Edits to a minibinder against the UPF0102 protein A3H86_03655

The target is the UPF0102 protein A3H86_03655 from Candidatus Roizmanbacteria.

Target sequence: MFNRYKVGQLGEDYAKTYLQDKGYRIVAQHHTSQWGELDIVAKKSNKLVFIEVKTRVGLGKGYPFEAVTRTKVRHLMRSIQYFLLKNDYRGYKLSLDVVSVLLNQDYTLKQIKHYETLLPNL

Starting binder sequence: MRRLSVRALRYNLPFRYVADQNGVTDEDRLRELQERFVEFLQSEDGRAFLASADDDDDAEVVIARVDRLFRRIASQ

Backbone model:
């Protein structure tokens, strides 16, 4: 039986594989700042994508958009801005995406959904 | 396209989840609707709507509000 931390890690592993199969290249995982952690940072062509992974098991309690609270969104935006100060991605289109991973009770993959949100003019 | 405020982004993030829950999956339709949704959020009426929102609302409240706006926009 997996605890919440191990379930989250499993979900991120599924999300990473999904993104790589779709042609994304992972450039960072678990990027930590004083405002929190960016789960996955990936790029595809001229787009840099910040991905929040939400993992659920079984019937799937909760919403894939726990990051929609004002405080969480502010912290995500600050973490993204910090990442961009430390890494030169000028000219890239930016996106803040949610990858929702639903697992069966035996922790095999049931469904992945990818919700894209372009971020104009950061 | 102009920068979205933190408050406006908060409402834009669940848009495609809400569209999916309403059975809208066609990418061209999604882009059209999401562009109109962003345009609303940046309008005077959208700013008034955002100003009346409780910043401490949890995700389910935000999603419900996005769902109502989605249905209004999609019905046009």
């Amino acid at each position: 039986m997996f605890n919440r931390y191990k379930v989250g890690q499993l979900g991120e592993d599924y999300a990473k594989t999904y993104l790589q199969d779709k042609g994304y290249r992972i450039v960072a995982q678990h990027h930590t700042s004083q405002w929190g952690e960016l789960d996955i940072v990936a790029k595809k062509s001229n787009k840099l994508v910040f991905i929040e992974v939400k993992t659920r098991v079984g019937l799937g309690k909760g919403y894939p958009f726990e990051a929609v609270t004002r405080t969480k969104v502010r912290h995500l935006m600050r973490s993204i801005q910090y990442f961009l100060l430390k890494n030169d991605y000028r000219g890239y289109k930016l996106s803040l995406d949610v990858v929702s991973v639903l697992l069966n009770q035996d922790y095999t993959l049931k469904q992945i959904k990818h919700y894209e949100t372009l971020l104009p003019n950061l | 396209m102009r920068r979205l405020s933190v408050r406006a982004l908060r409402y834009n993030l669940p848009f495609r989840y809400v569209a999916d829950q309403n059975g809208v999956t066609d990418e061209d339709r999604l882009r059209e609707l999401q562009e109109r949704f962003v345009e609303f959020l940046q309008s005077e009426d959208g700013r008034a709507f955002l100003a009346s929102a409780d910043d401490d609302d949890d995700a389910e409240v935000v999603i419900a509000r996005v769902d109502r706006l989605f249905r209004r926009i999609a019905s046009q």

All structures and binding effects described here are computed, not measured, and may be mistaken.

The starting binder is the initial template, and the first mutant changes R to E at position 68, a site in helix 4 with no lasting contact with the target. Predicted affinity is essentially unchanged. The glutamate also stays clear of the target, which probably explains why the charge reversal matters so little. The template keeps R68.

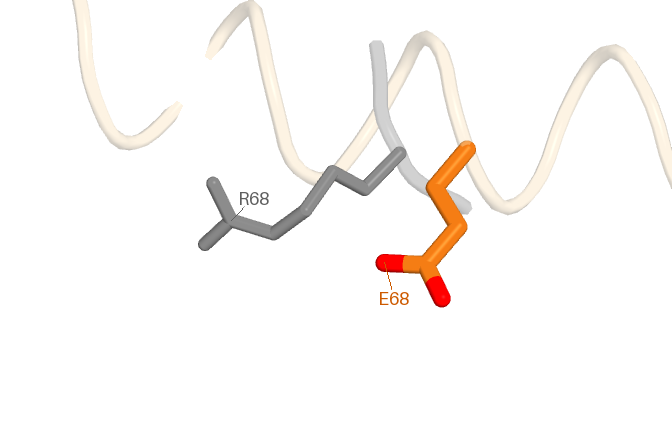
The R to E edit at position 68, with no target residue near enough to draw; close-ups show the old side chain in gray, the new one in orange and target residues in blue. The close-ups each come from a single predicted structure, whose polar contacts are dashed; the text counts only contacts that most of the models share.

The next mutant has three edits in helix 1: L to I at position 13, R to K at 16 and D to E at 20. In the template, L13 lies against target F65, L96 and T117, R16 rests on target Y115, and D20 forms a salt bridge with target K113. Together the edits are predicted to destabilize the complex. I13 shifts to target V68 and V73, K16 pairs with target E116, and E20 keeps the bridge while adding a hydrogen bond to target Y115. The new polar contacts may not repay the loss of leucine's fit, but no edit is tested separately, and all are dropped.

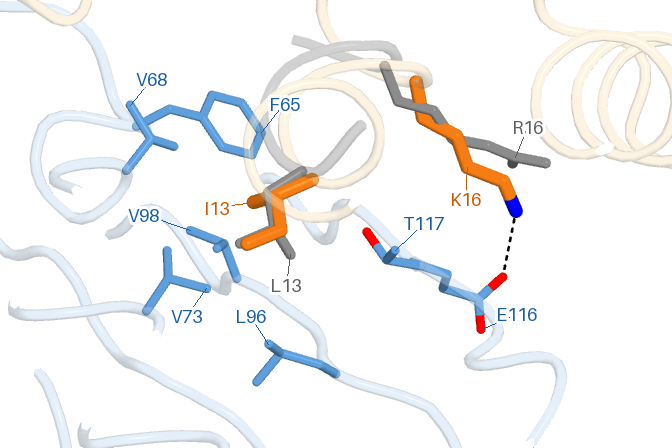
L to I at 13 and R to K at 16, with target F65, V68, V73, L96 and E116.

Binder E60, in helix 4, lies against target Y63. Changing E to I at position 60 is expected to reduce affinity. The isoleucine still meets that tyrosine, and changes elsewhere are mixed: binder V6 gains target M77, while binder M1 leaves target P120. The contacts offer no clear explanation, and the template retains glutamate.

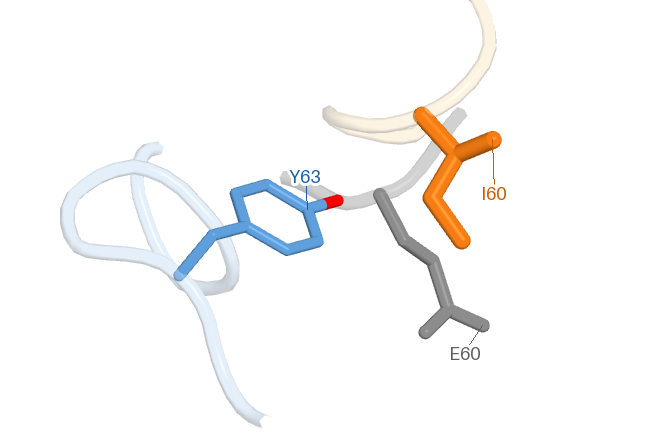
E to I at position 60, beside target Y63.

Another mutant combines L to F at position 13, D to H at 57 and E to K at 60. Binder L13 and E60 have the partners just described, while D57 sits in a loop free of the target. Predicted affinity is lower. F13 touches target F65, L96 and V98 and makes a backbone hydrogen bond to target T117; H57 grazes target T69, and K60 stays on target Y63. Either the bulkier ring or the loss of E60 could be responsible, and the template is unchanged.

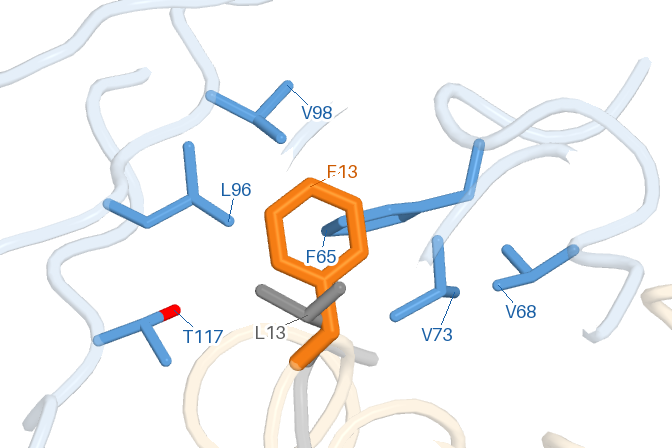
L to F at position 13, among target F65, L96, V98 and T117.

Near the binder's N terminus, R2 only brushes target P120 and N121. The edit R to K at position 2 leaves predicted affinity about where it was. The lysine has no regular partner, and binder M1 loses its backbone hydrogen bond to target N121, suggesting that these contacts contribute little. R2 stays.

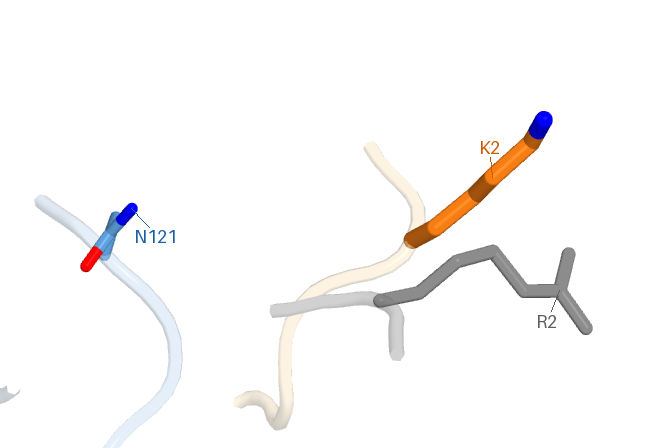
R to K at position 2, near target N121.

The following mutant changes M to I at position 1, P to V at 14 and D to E at 58. Binder M1 contacts target P120 and N121, P14 sits against target F65 and V68, and D58 has no partner. This combination is predicted to destabilize the complex and is set aside. I1 moves to target L94, V14 keeps only target F65, and E58 remains unengaged. The displaced terminus or thinner packing at 14 may contribute, though their effects cannot be separated.

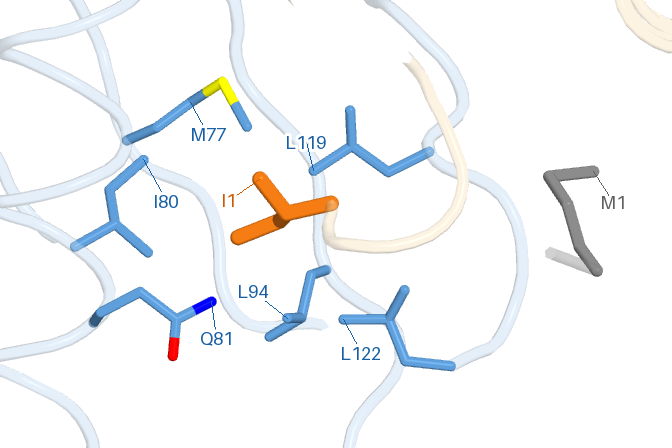
M to I at position 1, with the old binder overlaid on the new pose, near target M77, L94, L119 and L122.

Binder L9, in helix 1, nestles among the hydrophobic target residues V73, M77 and L119. With L to F at position 9, predicted affinity is lower. The ring keeps these neighbors and reaches target L96, but binder V6 loses target V73 and R74, and binder L13 loses target T117. A large side chain here probably pushes the surrounding helix out of place, so the edit is not kept.

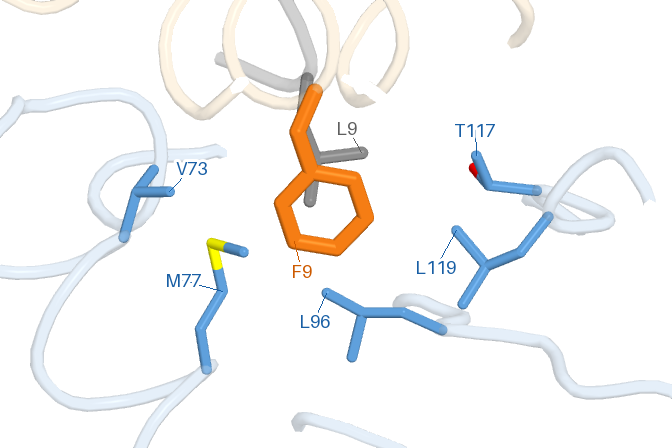
L to F at position 9, with target V73, M77, L96 and L119.

Next come Y to K at position 17, D to E at 20 and E to D at 60. Binder Y17 spreads across target Y63, P64, F65 and Y115, D20 pairs with target K113, and E60 touches target Y63. The mutant is expected to reduce affinity. E20 preserves its salt bridge, but D60 falls short of the target, and K17 retains only target F65 and Y115 while bringing a positive charge near target K113. Lost aromatic packing and charge repulsion are plausible causes. The template stands.

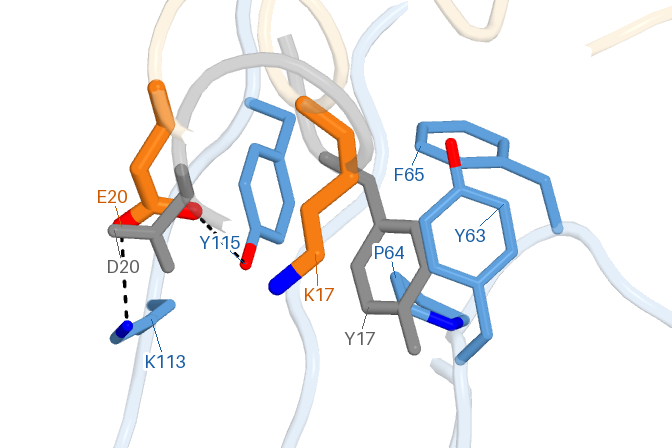
Y to K at 17 and D to E at 20, with target Y63, P64, F65, K113 and Y115.

The edit M to V at position 1 replaces the residue that touches target P120 and hydrogen-bonds through its backbone to target N121. Little change in affinity is predicted. Valine lies against both residues without the hydrogen bond, again suggesting that this bond is dispensable. The template keeps methionine.

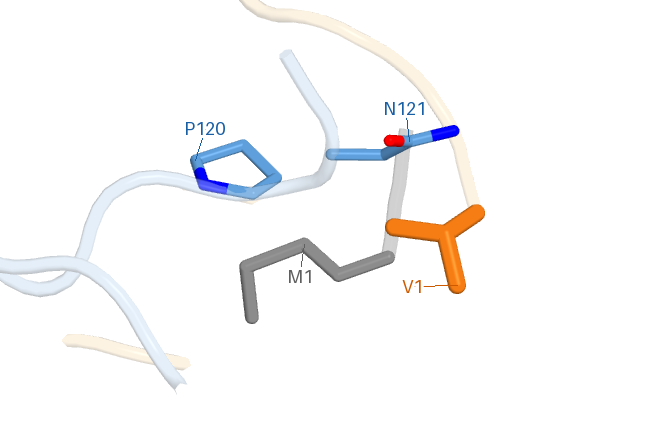
M to V at position 1, with the old binder overlaid on the new pose, beside target P120 and N121.

Binder A59, in helix 4, makes only glancing contact with the target loop at F65, E66 and V68. Changing A to S at position 59 is predicted to stabilize the complex. The serine hydrogen-bonds to the backbone of target F65 and E66. A loop can leave backbone groups exposed, and a small hydroxyl-bearing side chain seems able to satisfy them without crowding. This mutant becomes the template.

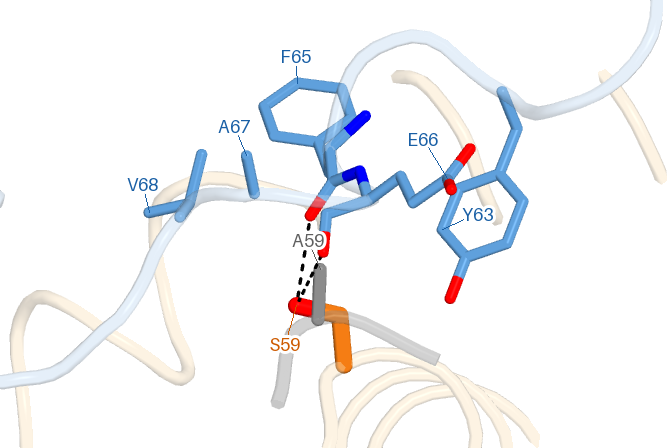
A to S at position 59, with target F65, E66, A67 and V68.

On this background, a mutant changes R to D at position 10, D to K at 55 and S to M at 59. Binder R10 hydrogen-bonds to the backbone of target V68 and touches target T69 and V73, D55 forms a salt bridge with target R70, and S59 holds the loop backbone. Predicted affinity is much lower. D10 takes over the bridge to target R70, K55 makes a backbone hydrogen bond to that arginine, and M59 leans on target V68. The hydrogen bonds from positions 10 and 59 to the target backbone vanish together, which may explain the size of the loss. None of the edits is kept.

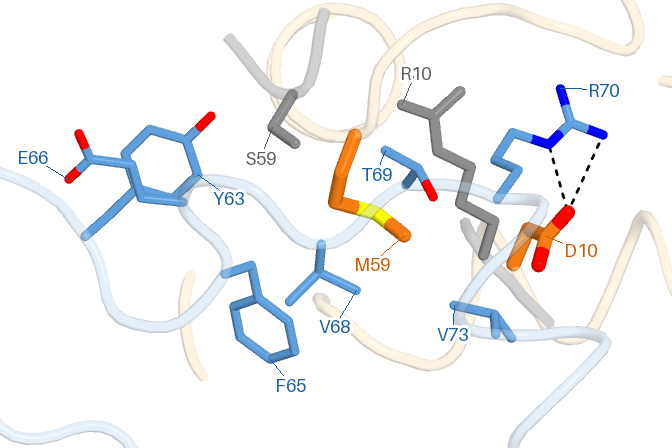
S to M at 59 and R to D at 10, with target F65, E66, V68 and R70.

The next edits are L to V at position 9, R to Q at 10 and E to R at 27. Binder L9 contacts target V73, M77 and L119, R10 binds the backbone of target V68, and E27, in helix 2, has no steady partner. The set is expected to enhance affinity. V9 touches target V73, M77 and L122, Q10 lies along target T69, R70 and V73, and R27 forms a salt bridge with target E116. Binder L4 also gains a backbone hydrogen bond with target N121. Better charge matching and an easier fit at 9 may both help, but the credit belongs to the set, and all three enter the template.

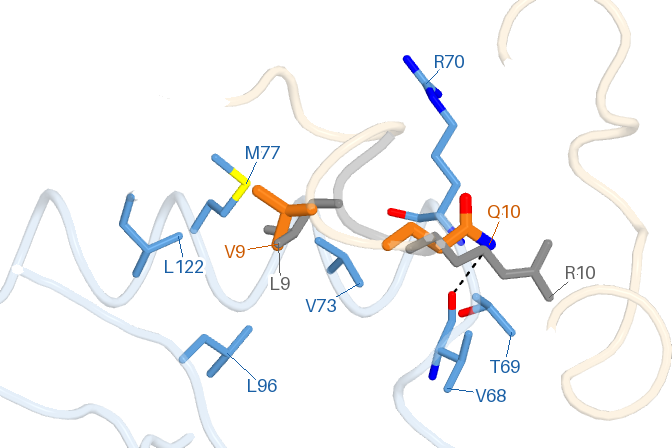
R to Q at 10 and L to V at 9, with target T69, R70, V73, M77 and L122.

A further mutant changes N to L at position 12, R to Q at 16 and Q to L at 34. Binder N12 skims target T117 and N121, and R16 rests on target Y115. Binder Q34, in helix 2, hydrogen-bonds to the backbone of target L118 and L119. The edits are predicted to destabilize the complex greatly and are discarded. L12 meets target L118 and Q16 adds a hydrogen bond to the backbone of target E116, but L34 only grazes that glutamate. Leucine cannot replace the bonds of the glutamine amide at 34, a likely part of the cost.

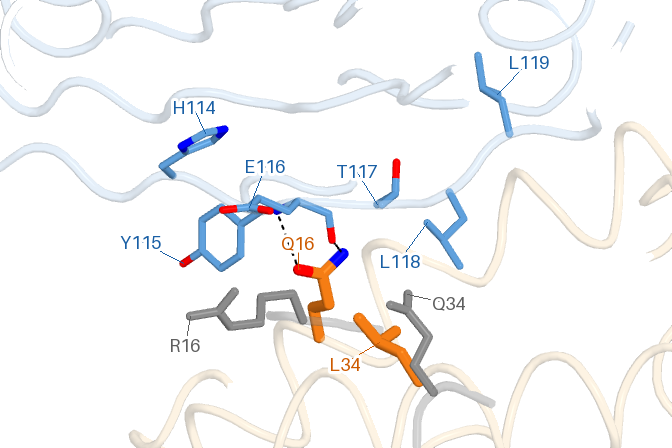
R to Q at 16 and Q to L at 34, with target Y115, E116, L118 and L119.

In the current template, binder P14 touches target F65. The edit P to L at position 14 is predicted to be roughly neutral. Leucine covers the same ring, so this contact apparently does not require proline. The template remains as it is.

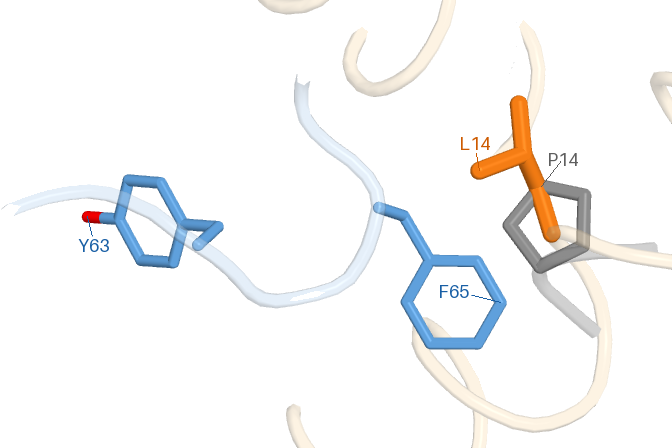
P to L at position 14, near target Y63 and F65.

The edit S to V at position 59 replaces a residue now hydrogen-bonded to the backbone of target F65. It is expected to reduce affinity. Valine touches F65 but has no hydroxyl to offer. Since serine also fares better than alanine, polar bonding appears more useful here than added hydrophobic surface, and serine stays.

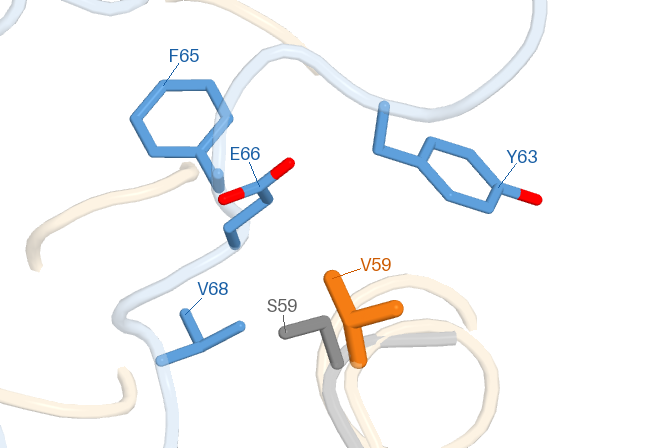
S to V at position 59, with target F65, E66 and V68.

Another mutant changes only Q to M at position 34, the residue bonded to the backbone of target L118 and L119. Predicted affinity is lower. Methionine settles against target T117 without those bonds, and binder L4 loses its hold on target N121. Because the two side chains are similar in length, the result points to the value of the amide. Q34 is retained.

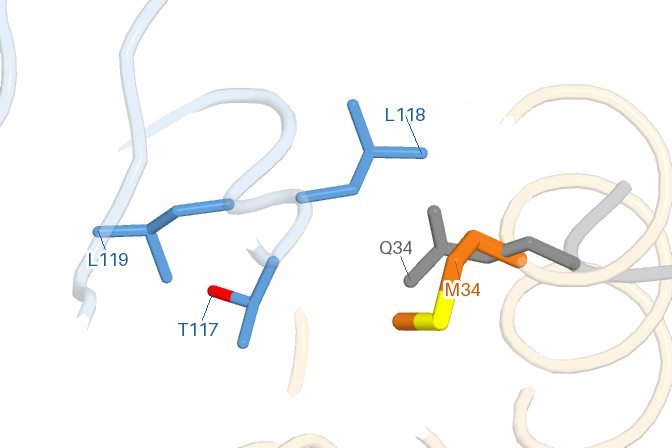
Q to M at position 34, beside target T117, L118 and L119.

Three aromatic edits follow: Q to Y at position 10, Y to F at 17 and Q to F at 34. Binder Q10 contacts target T69, R70 and V73, Y17 covers target Y63, P64, F65 and Y115, and Q34 bonds to the target backbone. A large drop in affinity is predicted. Y10 adds target V68, but F17 loses target P64 and Y115, and F34 touches target L118 and L119 without hydrogen bonds. The missing amide at 34 probably contributes again, perhaps compounded by the other edits. The template is unaltered.

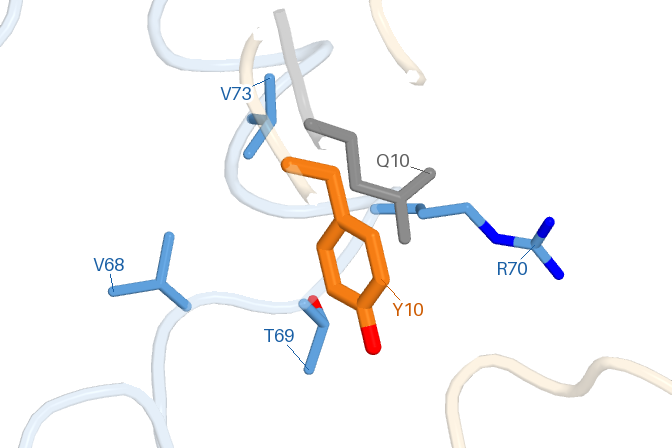
Q to Y at position 10, with target V68, T69, R70 and V73.

Binder S52, in helix 3, makes no sustained contact with the target. Changing S to R at position 52 is predicted to stabilize the complex. The arginine has no target partner either, but binder S59 now hydrogen-bonds to the backbone of target A67, and binder V62 touches that alanine. Any benefit seems indirect, possibly through the placement of helix 4. R52 joins the template.

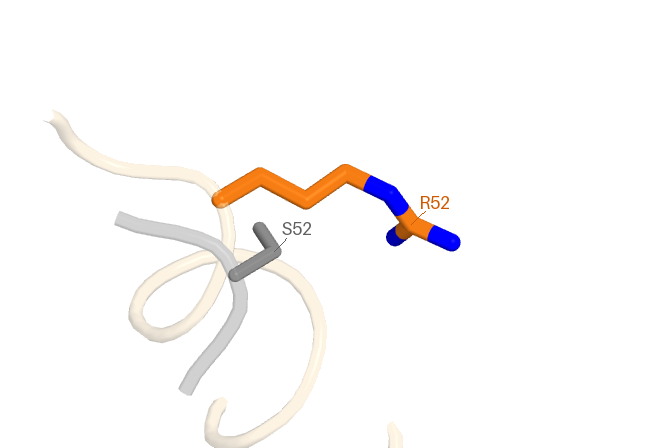
S to R at position 52, with no target residue near enough to draw.

Binder V6, in helix 1, touches target R70, V73, R74 and M77. With V to P at position 6, predicted affinity hardly moves. Proline keeps target R74 and M77, while binder Q10 loses target V73. Proline is often tolerated near the start of a helix, which may account for the small effect. Valine stays.

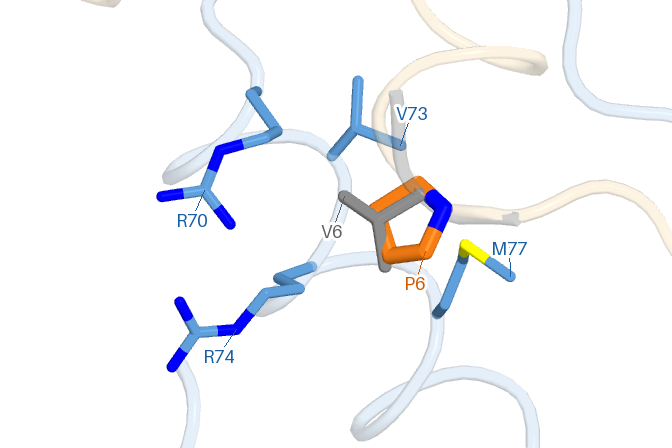
V to P at position 6, with target R70, V73, R74 and M77.

The best design carries five edits: L to V at 9, R to Q at 10, E to R at 27, S to R at 52 and A to S at 59. Its predicted affinity is much higher than that of the starting binder, and its interface is modelled with confidence.

Final binder sequence: MRRLSVRAVQYNLPFRYVADQNGVTDRDRLRELQERFVEFLQSEDGRAFLARADDDDDSEVVIARVDRLFRRIASQ

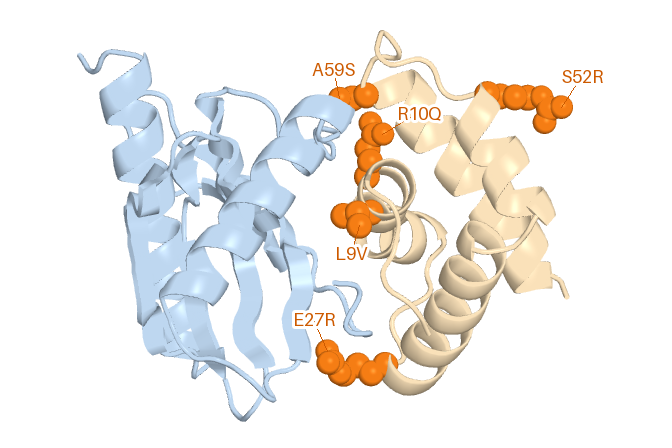
The whole final complex, with the target in pale blue, the binder in pale orange and the side chains that differ from the start as orange spheres.

For this target, the predictions favor a binder whose helix 1 presents modest aliphatic side chains: V6 and V9 against target V73 and M77, and L13 against target V68 and L96. A small or medium nonpolar residue at 14 and tyrosine at 17 cover target F65, with the tyrosine also reaching target P64 and Y115. Phenylalanine at 9 is disfavored, as is every tested combination that alters 13 or 17.

Around this core, the predictions favor polar side chains that bond to exposed target backbone: glutamine at 34 for target L118 and L119, serine at 59 for the target loop from F65 to A67, and glutamine at 10, which in the final model bonds to target V68. Binder R27 pairs with target E116 and binder D55 with target R70, although neither these bridges nor Q10 is tested alone. Arginine at 52 and glutamate at 60 are also preferred, for less evident reasons. The clearest thing to avoid is trading the hydrogen-bonding side chain at 34 or 59 for a hydrophobic one.